# A nanobody against noranthrone monooxygenase

The starting design is a nanobody modelled against a mostly helical surface of noranthrone monooxygenase from Clonostachys. All structures and outcomes here come from computation, and no affinity has been measured.

Target: MGDISANIGTKAAAVIAGSFLSGAMMSISINAVPVMMDTITDSPQLLNQWARTFYYGIRTFPAISVTTALLYGYIALNRSVVKRPWGIYVAAGVTTLTMVPFTWIFMDPTNQRLFILGADVASAQVVELSEVQSLIQKWSWLHITRSLFPLLGAAIGMFATVNHH

Starting nanobody: EVQLVESGGGLVQAGGSLRLFCAASGFTFDDLMLAWLRQAPGKRREWVALITVGGSLLYADSVKDRFTISRDNAKNTVSLQMNSLKPEDTAIYFCARFDPSFDFLWGQGTQVTVSS

Predicted complex (target, then binder):
Amino acid sequence: MGDISANIGTKAAAVIAGSFLSGAMMSISINAVPVMMDTITDSPQLLNQWARTFYYGIRTFPAISVTTALLYGYIALNRSVVKRPWGIYVAAGVTTLTMVPFTWIFMDPTNQRLFILGADVASAQVVELSEVQSLIQKWSWLHITRSLFPLLGAAIGMFATVNHH
Amino acid sequence: EVQLVESGGGLVQAGGSLRLFCAASGFTFDDLMLAWLRQAPGKRREWVALITVGGSLLYADSVKDRFTISRDNAKNTVSLQMNSLKPEDTAIYFCARFDPSFDFLWGQGTQVTVSS
């Protein structure tokens, strides 16, 4: 059982989880994408590398984001029960979860194009390397942008924690 | 041995429906990309439906809103529900699985013939 009010450990866990999520996501755009773009000159192989990156990402990042949001929700409920300011922790959670509609609106069209190119390879169609590179570069910029939402959420949560909310 | 076996093809009247099945042996479907492709007489093979790595369903424009791809992990099968069939849909239909090297595993195909 936790305290009637959320303790400092739970607040720290939420901030750490959001910051870790942001860093893990950013590393894909900063390191993994440049590596694959610099070393792979075969369109099917480049598409495969991107698809594998996507595959491992969907198995880890949503779990961390849900955990982070649940931690902020728990903190907010505890603050609400004791009639203390709780809205800033809701703001941290909502900010973290903003990556979801960002994905639907801005990234899903690019994801779909990349998967269609994979299906074009399956149909023995020639897929231009420059087209794959352009889409992965666009994806990479959108992905690093998406990674900022959990970081901003963590900044909000840290501000609230340091100011004893 | 690793193989895919398509079934459910046949002759059907225009406007009718047909459901194709693809059974995997020697492996299980996992989170890799799965597709249905078709090859009409004298034409190149074209994809018609796919399940992406993320689980999203995508369709070629020519079959959108008429075909539905689905996966049954319990039976280790993938299926293609084809509704409102047109003579233009006449083709050999293939089930395909992508592997890490973007090599494709696919079967012998199943003939679908749509009569006027």

Residues are numbered sequentially along each chain, not by an antibody scheme. The nanobody's Met33, Trp47, Thr52, Val53 and Leu58 cover a largely nonpolar target patch around Phe115, Ile116 and Ala119. CDR1 reaches the target's Tyr55 and Arg59, while CDR3 runs from its Asn48 and Arg52 to Ala122. Each variant is compared with the reference, the best design so far.

## Across the three CDRs

The nanobody's Asp31, in CDR1, rests on the target's Tyr55 and forms a salt bridge with Arg59. What should D31Q do to binding? Little effect is expected, so Asp31 stays. Glutamine hydrogen-bonds to Arg59, while the nanobody's Pro100 loses a backbone hydrogen bond to the target's Asn48. A neutral partner apparently serves Arg59 about as well.

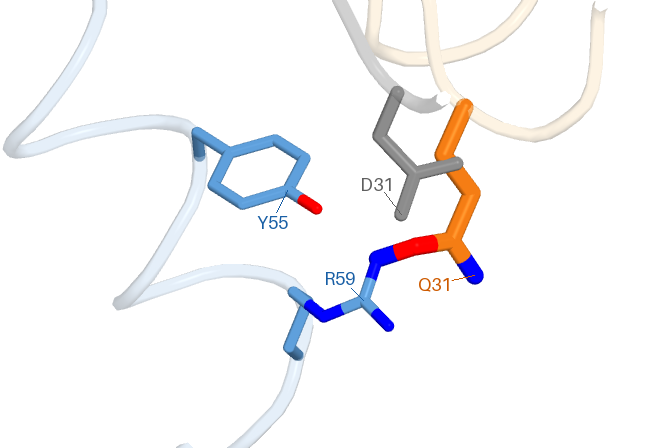
D31Q near the target's Tyr55 and Arg59, with the old side chain gray, the new one orange and target residues blue. Only one of the repeated predictions is pictured each time, with dashes for its possible hydrogen bonds; only those that persist from model to model count as bonds in the text.

Phe104, in CDR3, lies against the target's Val121 and Ala122. Would F104I give us a better binder? Yes, by prediction, and it becomes the reference. Isoleucine keeps only Ala122. Elsewhere, the nanobody's Ser101 gains a backbone hydrogen bond to the target's Asn48, and Asp31 leaves Tyr55. A smaller nonpolar side chain may let the loop settle more comfortably.

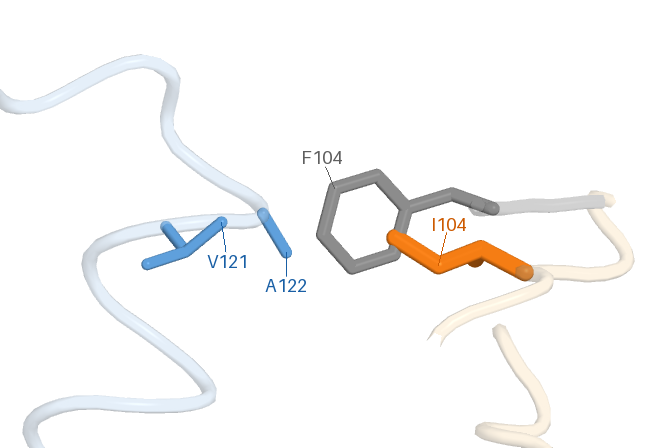
F104I with the target's Val121 and Ala122.

Leu50, in CDR2, sits on the target's Ile116 and Ala119. Where does L50Y stand against the reference? Far behind in predicted binding. No reliable pose emerges, possibly because this nonpolar spot has no room for a ring and its hydroxyl.

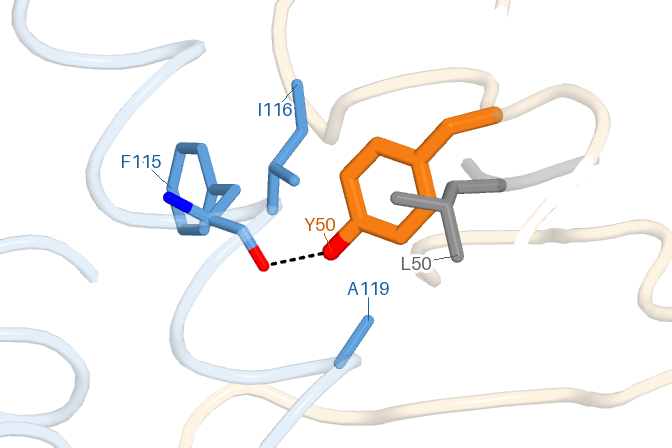
L50Y with the target's Phe115, Ile116 and Ala119.

Phe102, in CDR3, now only grazes the target's Asn48. Does F102G impair binding? No, it is predicted to improve it, and is carried forward. Glycine also grazes Asn48, and the nanobody's Arg45 gains a hydrogen bond to the backbone of the target's Ala122. Yet Asp99 loses a salt bridge to the target's Arg52, and Ser101 its hydrogen bonds to Asn48 and Arg52. The contacts do not readily explain the gain.

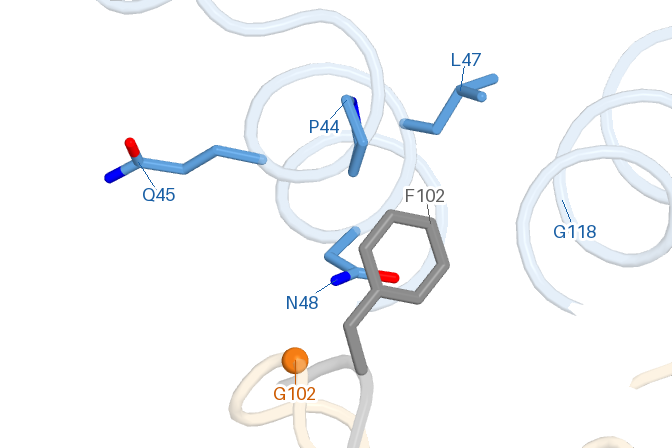
F102G with target residues including Pro44 and Asn48.

Next door, Ser101 just brushes the target's Arg52. What is the expected effect of S101R? Essentially none, so serine stays. Arginine lies against the target's Tyr55, and both it and Pro100 make backbone hydrogen bonds to Arg52. Bringing two positive charges together may offset these additions.

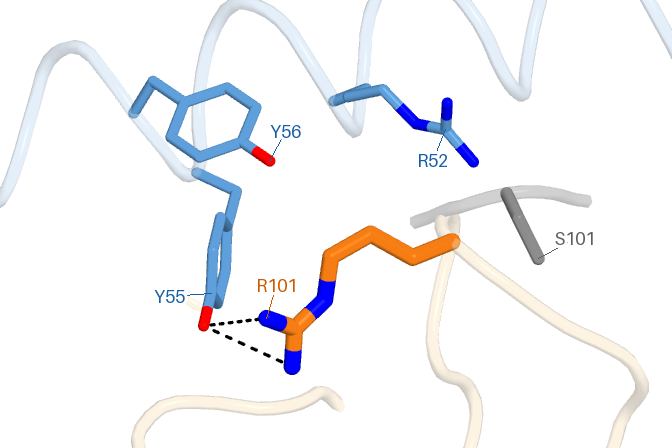
S101R with the target's Arg52, Tyr55 and Tyr56.

## CDR2 and the neighbouring loops

Thr52, in CDR2, presses on the target's Phe115. Is T52W a better binder to order? No, it is predicted to be far worse. The model cannot place it convincingly, which suggests that tryptophan overfills the space beside Phe115.

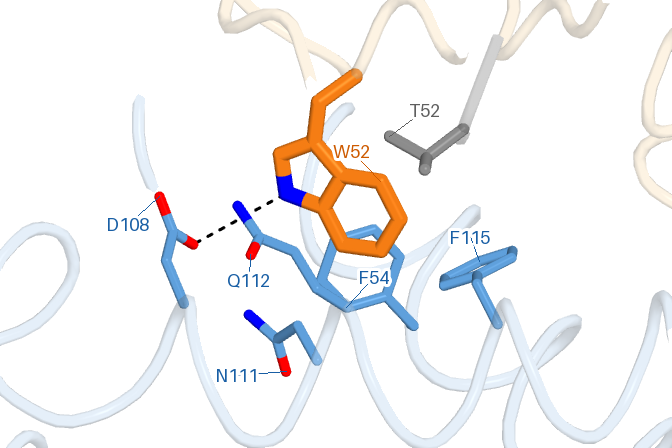
T52W with target residues including Gln112 and Phe115.

Back in CDR3, Gly102 is in faint contact with the target's Asn48. Where does G102E fall? About level with the reference in predicted binding, so glycine stays. Glutamate finds no lasting partner on the target, and probably faces solvent.

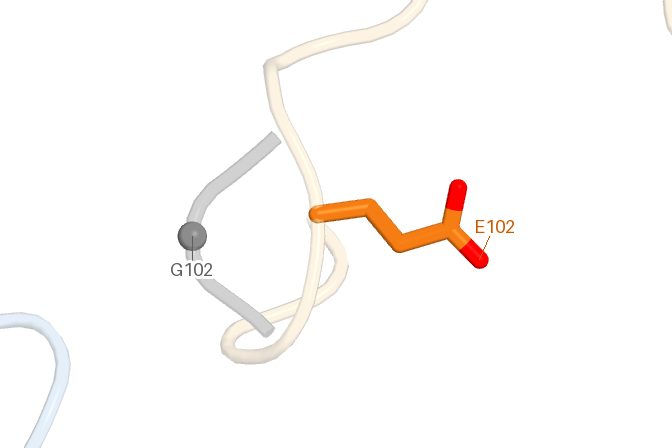
G102E, with the old binder laid onto the new pose and no target residue close enough to draw.

The nanobody's Asp31 pairs with the target's Arg59, and its Gly54, in CDR2, skims the target's Phe54. Does D31G/G54R impair binding? Yes, severely, in the prediction. No dependable pose is found. Removing an acid and adding a base near Arg59 could be unfavorable, as could crowding at Gly54, but neither substitution is tested alone.

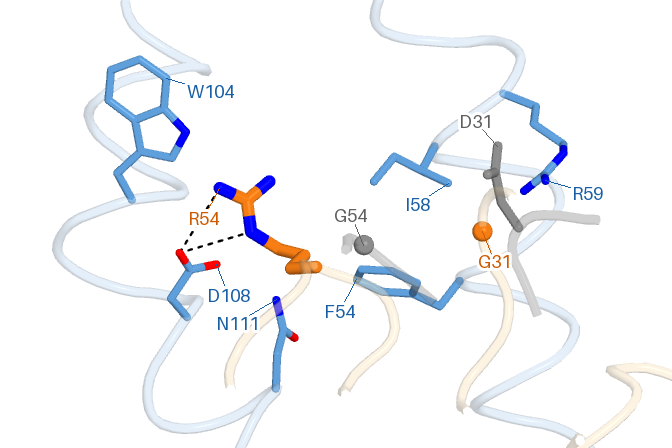
D31G/G54R with target residues including Phe54 and Arg59.

Leu58, in CDR2, covers the target's Gln112 and Ile116. What should we expect of L58Q? Diminished binding is predicted. Glutamine keeps both contacts and even hydrogen-bonds to Gln112, but a polar amide is probably a poorer cover for Ile116.

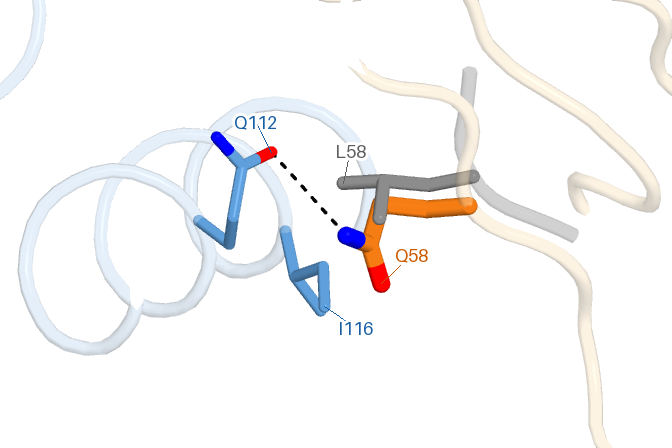
L58Q with the target's Gln112 and Ile116.

## The base of CDR3 and the CDR2 face

The nanobody's Ile104 rests on the target's Ala122. Would the reversal I104F give a better binder, now that position 102 is glycine? No, a worse one is predicted. The ring regains Val121, but the nanobody's Pro100 comes away from the target's Arg52. Bulk here may displace the rest of the loop.

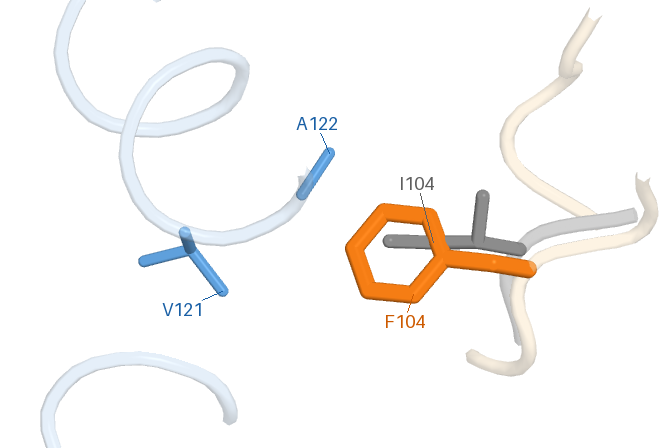
I104F with the target's Val121 and Ala122.

Phe98, in CDR3, also lies on the target's Ala122. How does F98E compare with the reference? Predicted binding is about level, and Phe98 stays. Glutamate only brushes the target's Asn48, to which Pro100 gains a backbone hydrogen bond. The nanobody's Met33 leaves Phe115, its Leu58 leaves Ile116, and its Arg45 loses the bond to Ala122. It is unclear why these losses cost so little.

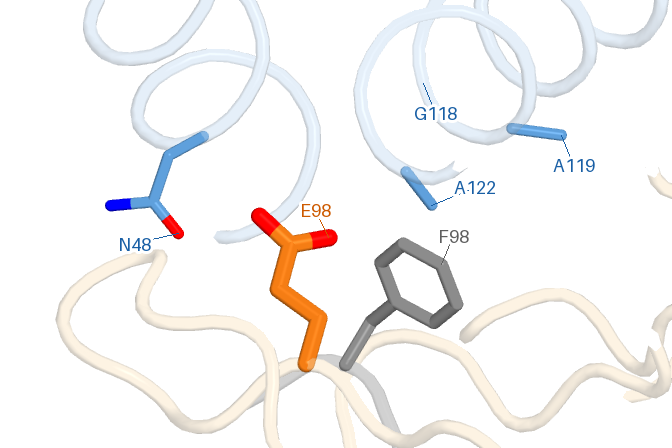
F98E with target residues including Asn48 and Ala122.

Return to the nanobody's Leu58, over the target's Gln112 and Ile116. Does L58R impair binding? Yes, according to the prediction. Arginine keeps only Ile116, and the nanobody's Val53 slips off the target's Tyr55. Together with glutamine, this suggests that the position prefers a nonpolar side chain.

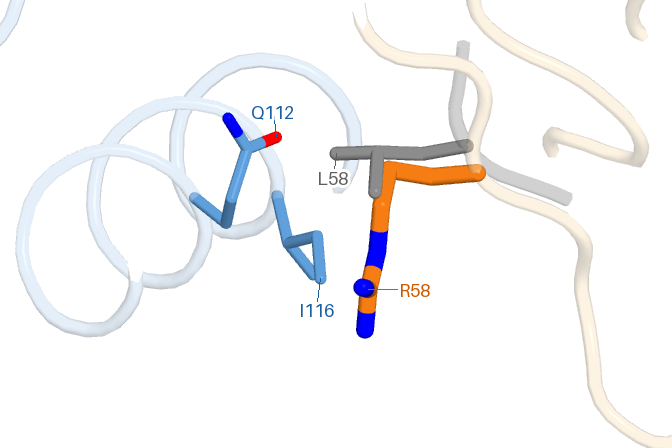
L58R with the target's Gln112 and Ile116.

Consider the nanobody's Phe98 again, against the target's Ala122. What is F98Y expected to do? Very little, and the reference is unchanged. Tyrosine preserves the contact, and Pro100 gains a backbone hydrogen bond to the target's Asn48. With glutamate also tolerated, this position seems permissive.

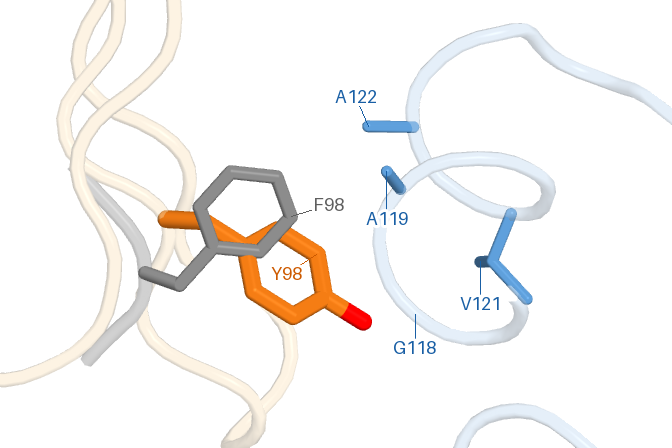
F98Y with target residues including Ala119 and Ala122.

The nanobody's Leu50 still meets the target's Ile116 and Ala119. Would L50Y be worth ordering in the current reference? No, predicted binding is again far worse. Once more there is no trustworthy pose, consistent with local crowding that the change at 102 does not relieve.

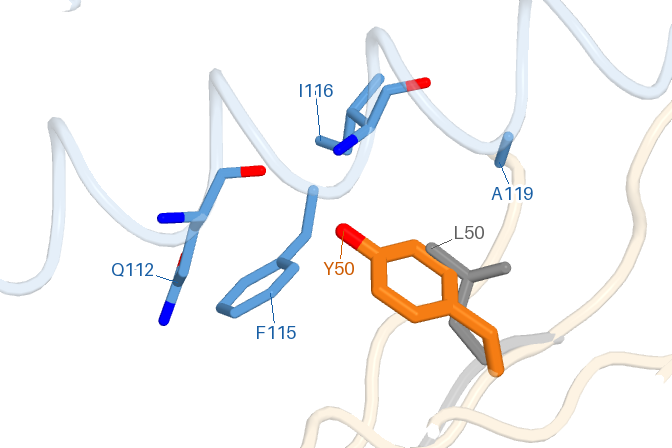
L50Y laid onto the earlier design's pose, with target residues including Ile116 and Ala119.

## Along CDR3

The nanobody's Gly102 grazes the target's Asn48, and its Ile104 touches Ala122. Where does G102A/I104F stand? Behind the reference, by prediction. Alanine settles against Asn48, and phenylalanine against Ala122. Since I104F is unfavorable alone, it may account for the loss, leaving alanine's role uncertain.

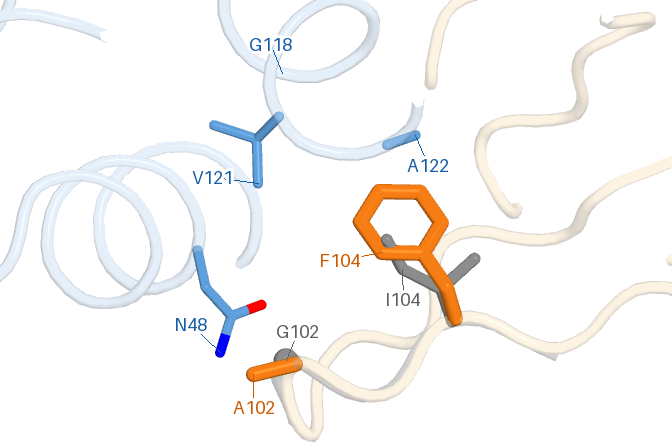
G102A/I104F with target residues including Asn48 and Ala122.

The nanobody's Pro100 lies against the target's Arg52 and Tyr55, while Ser101 hardly reaches Arg52. Does P100L/S101D impair binding? No, improvement is predicted, and this becomes the reference. Leucine keeps both contacts and makes backbone hydrogen bonds to the target's Asn48 and Arg52, while aspartate forms a salt bridge with Arg52. A less constrained backbone and a complementary charge could both help, but their shares cannot be separated.

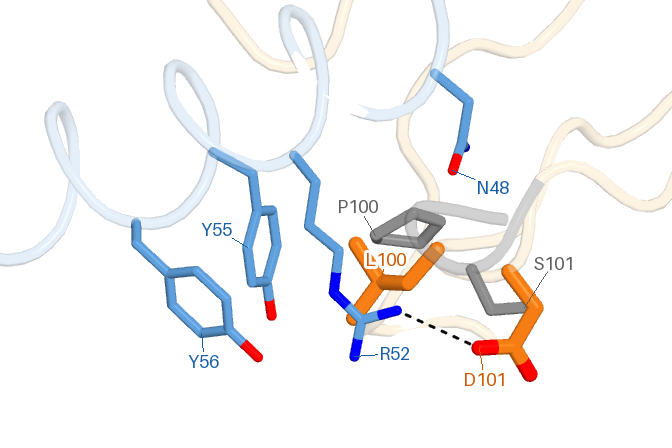
P100L/S101D with target residues including Asn48, Arg52 and Tyr55.

The nanobody's Asp101 now pairs with the target's Arg52, and Gly102 remains at the fringe of Asn48. What is the expected effect of D101Y/G102L? A large drop in predicted binding. Tyrosine lies on Arg52 without a salt bridge, and leucine meets Asn48. The nanobody's Leu100 loses its bond to Asn48, and Leu50 lifts off the target's Ile116 and Ala119. Lost charge pairing and added bulk may together shift the whole binder, though neither substitution is isolated.

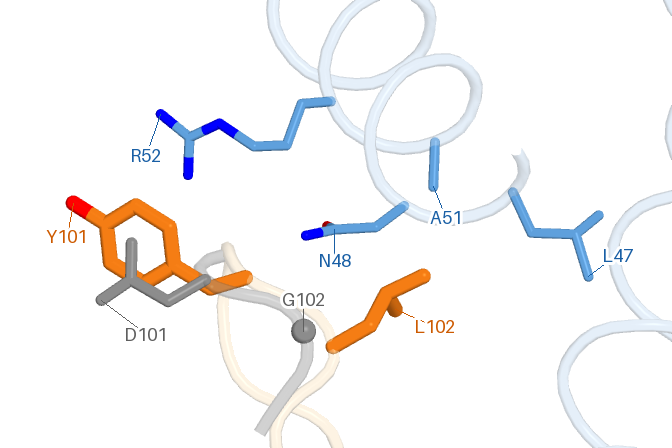
D101Y/G102L with target residues including Asn48 and Arg52.

## What the target wants

The best design carries P100L/S101D/F102G/F104I, all in CDR3. It is predicted to bind far better than the start, with a confidently modelled interface.

Final nanobody: EVQLVESGGGLVQAGGSLRLFCAASGFTFDDLMLAWLRQAPGKRREWVALITVGGSLLYADSVKDRFTISRDNAKNTVSLQMNSLKPEDTAIYFCARFDLDGDILWGQGTQVTVSS

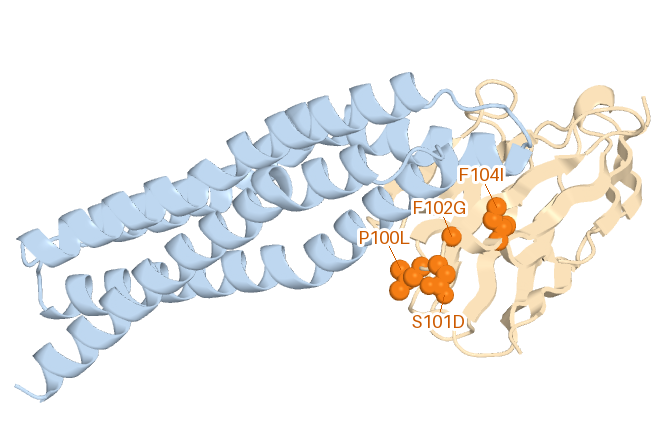
The final complex, with the target pale blue, the binder pale orange and side chains that differ from the start as orange spheres.

The predictions favor close, largely nonpolar cover of the target's Phe115, Ile116 and Ala119. On the nanobody, that means keeping Leu50, the small Thr52 and the nonpolar Leu58. Met33, Trp47 and Val53 also carry this face, with Trp47 hydrogen-bonding to the target's Asp120 and Ser123, though none of the three is varied.

In CDR3, they favor Leu100 with an acidic Asp101 facing the target's Arg52, glycine over phenylalanine at 102, and isoleucine over phenylalanine at 104, beside the target's Ala122. The nanobody tolerates glutamine at 31, glutamate or tyrosine at 98, and glutamate at 102. The changes to avoid are large aromatics at 50 and 52, polar or charged replacements at 58, and the pairs D31G/G54R and D101Y/G102L.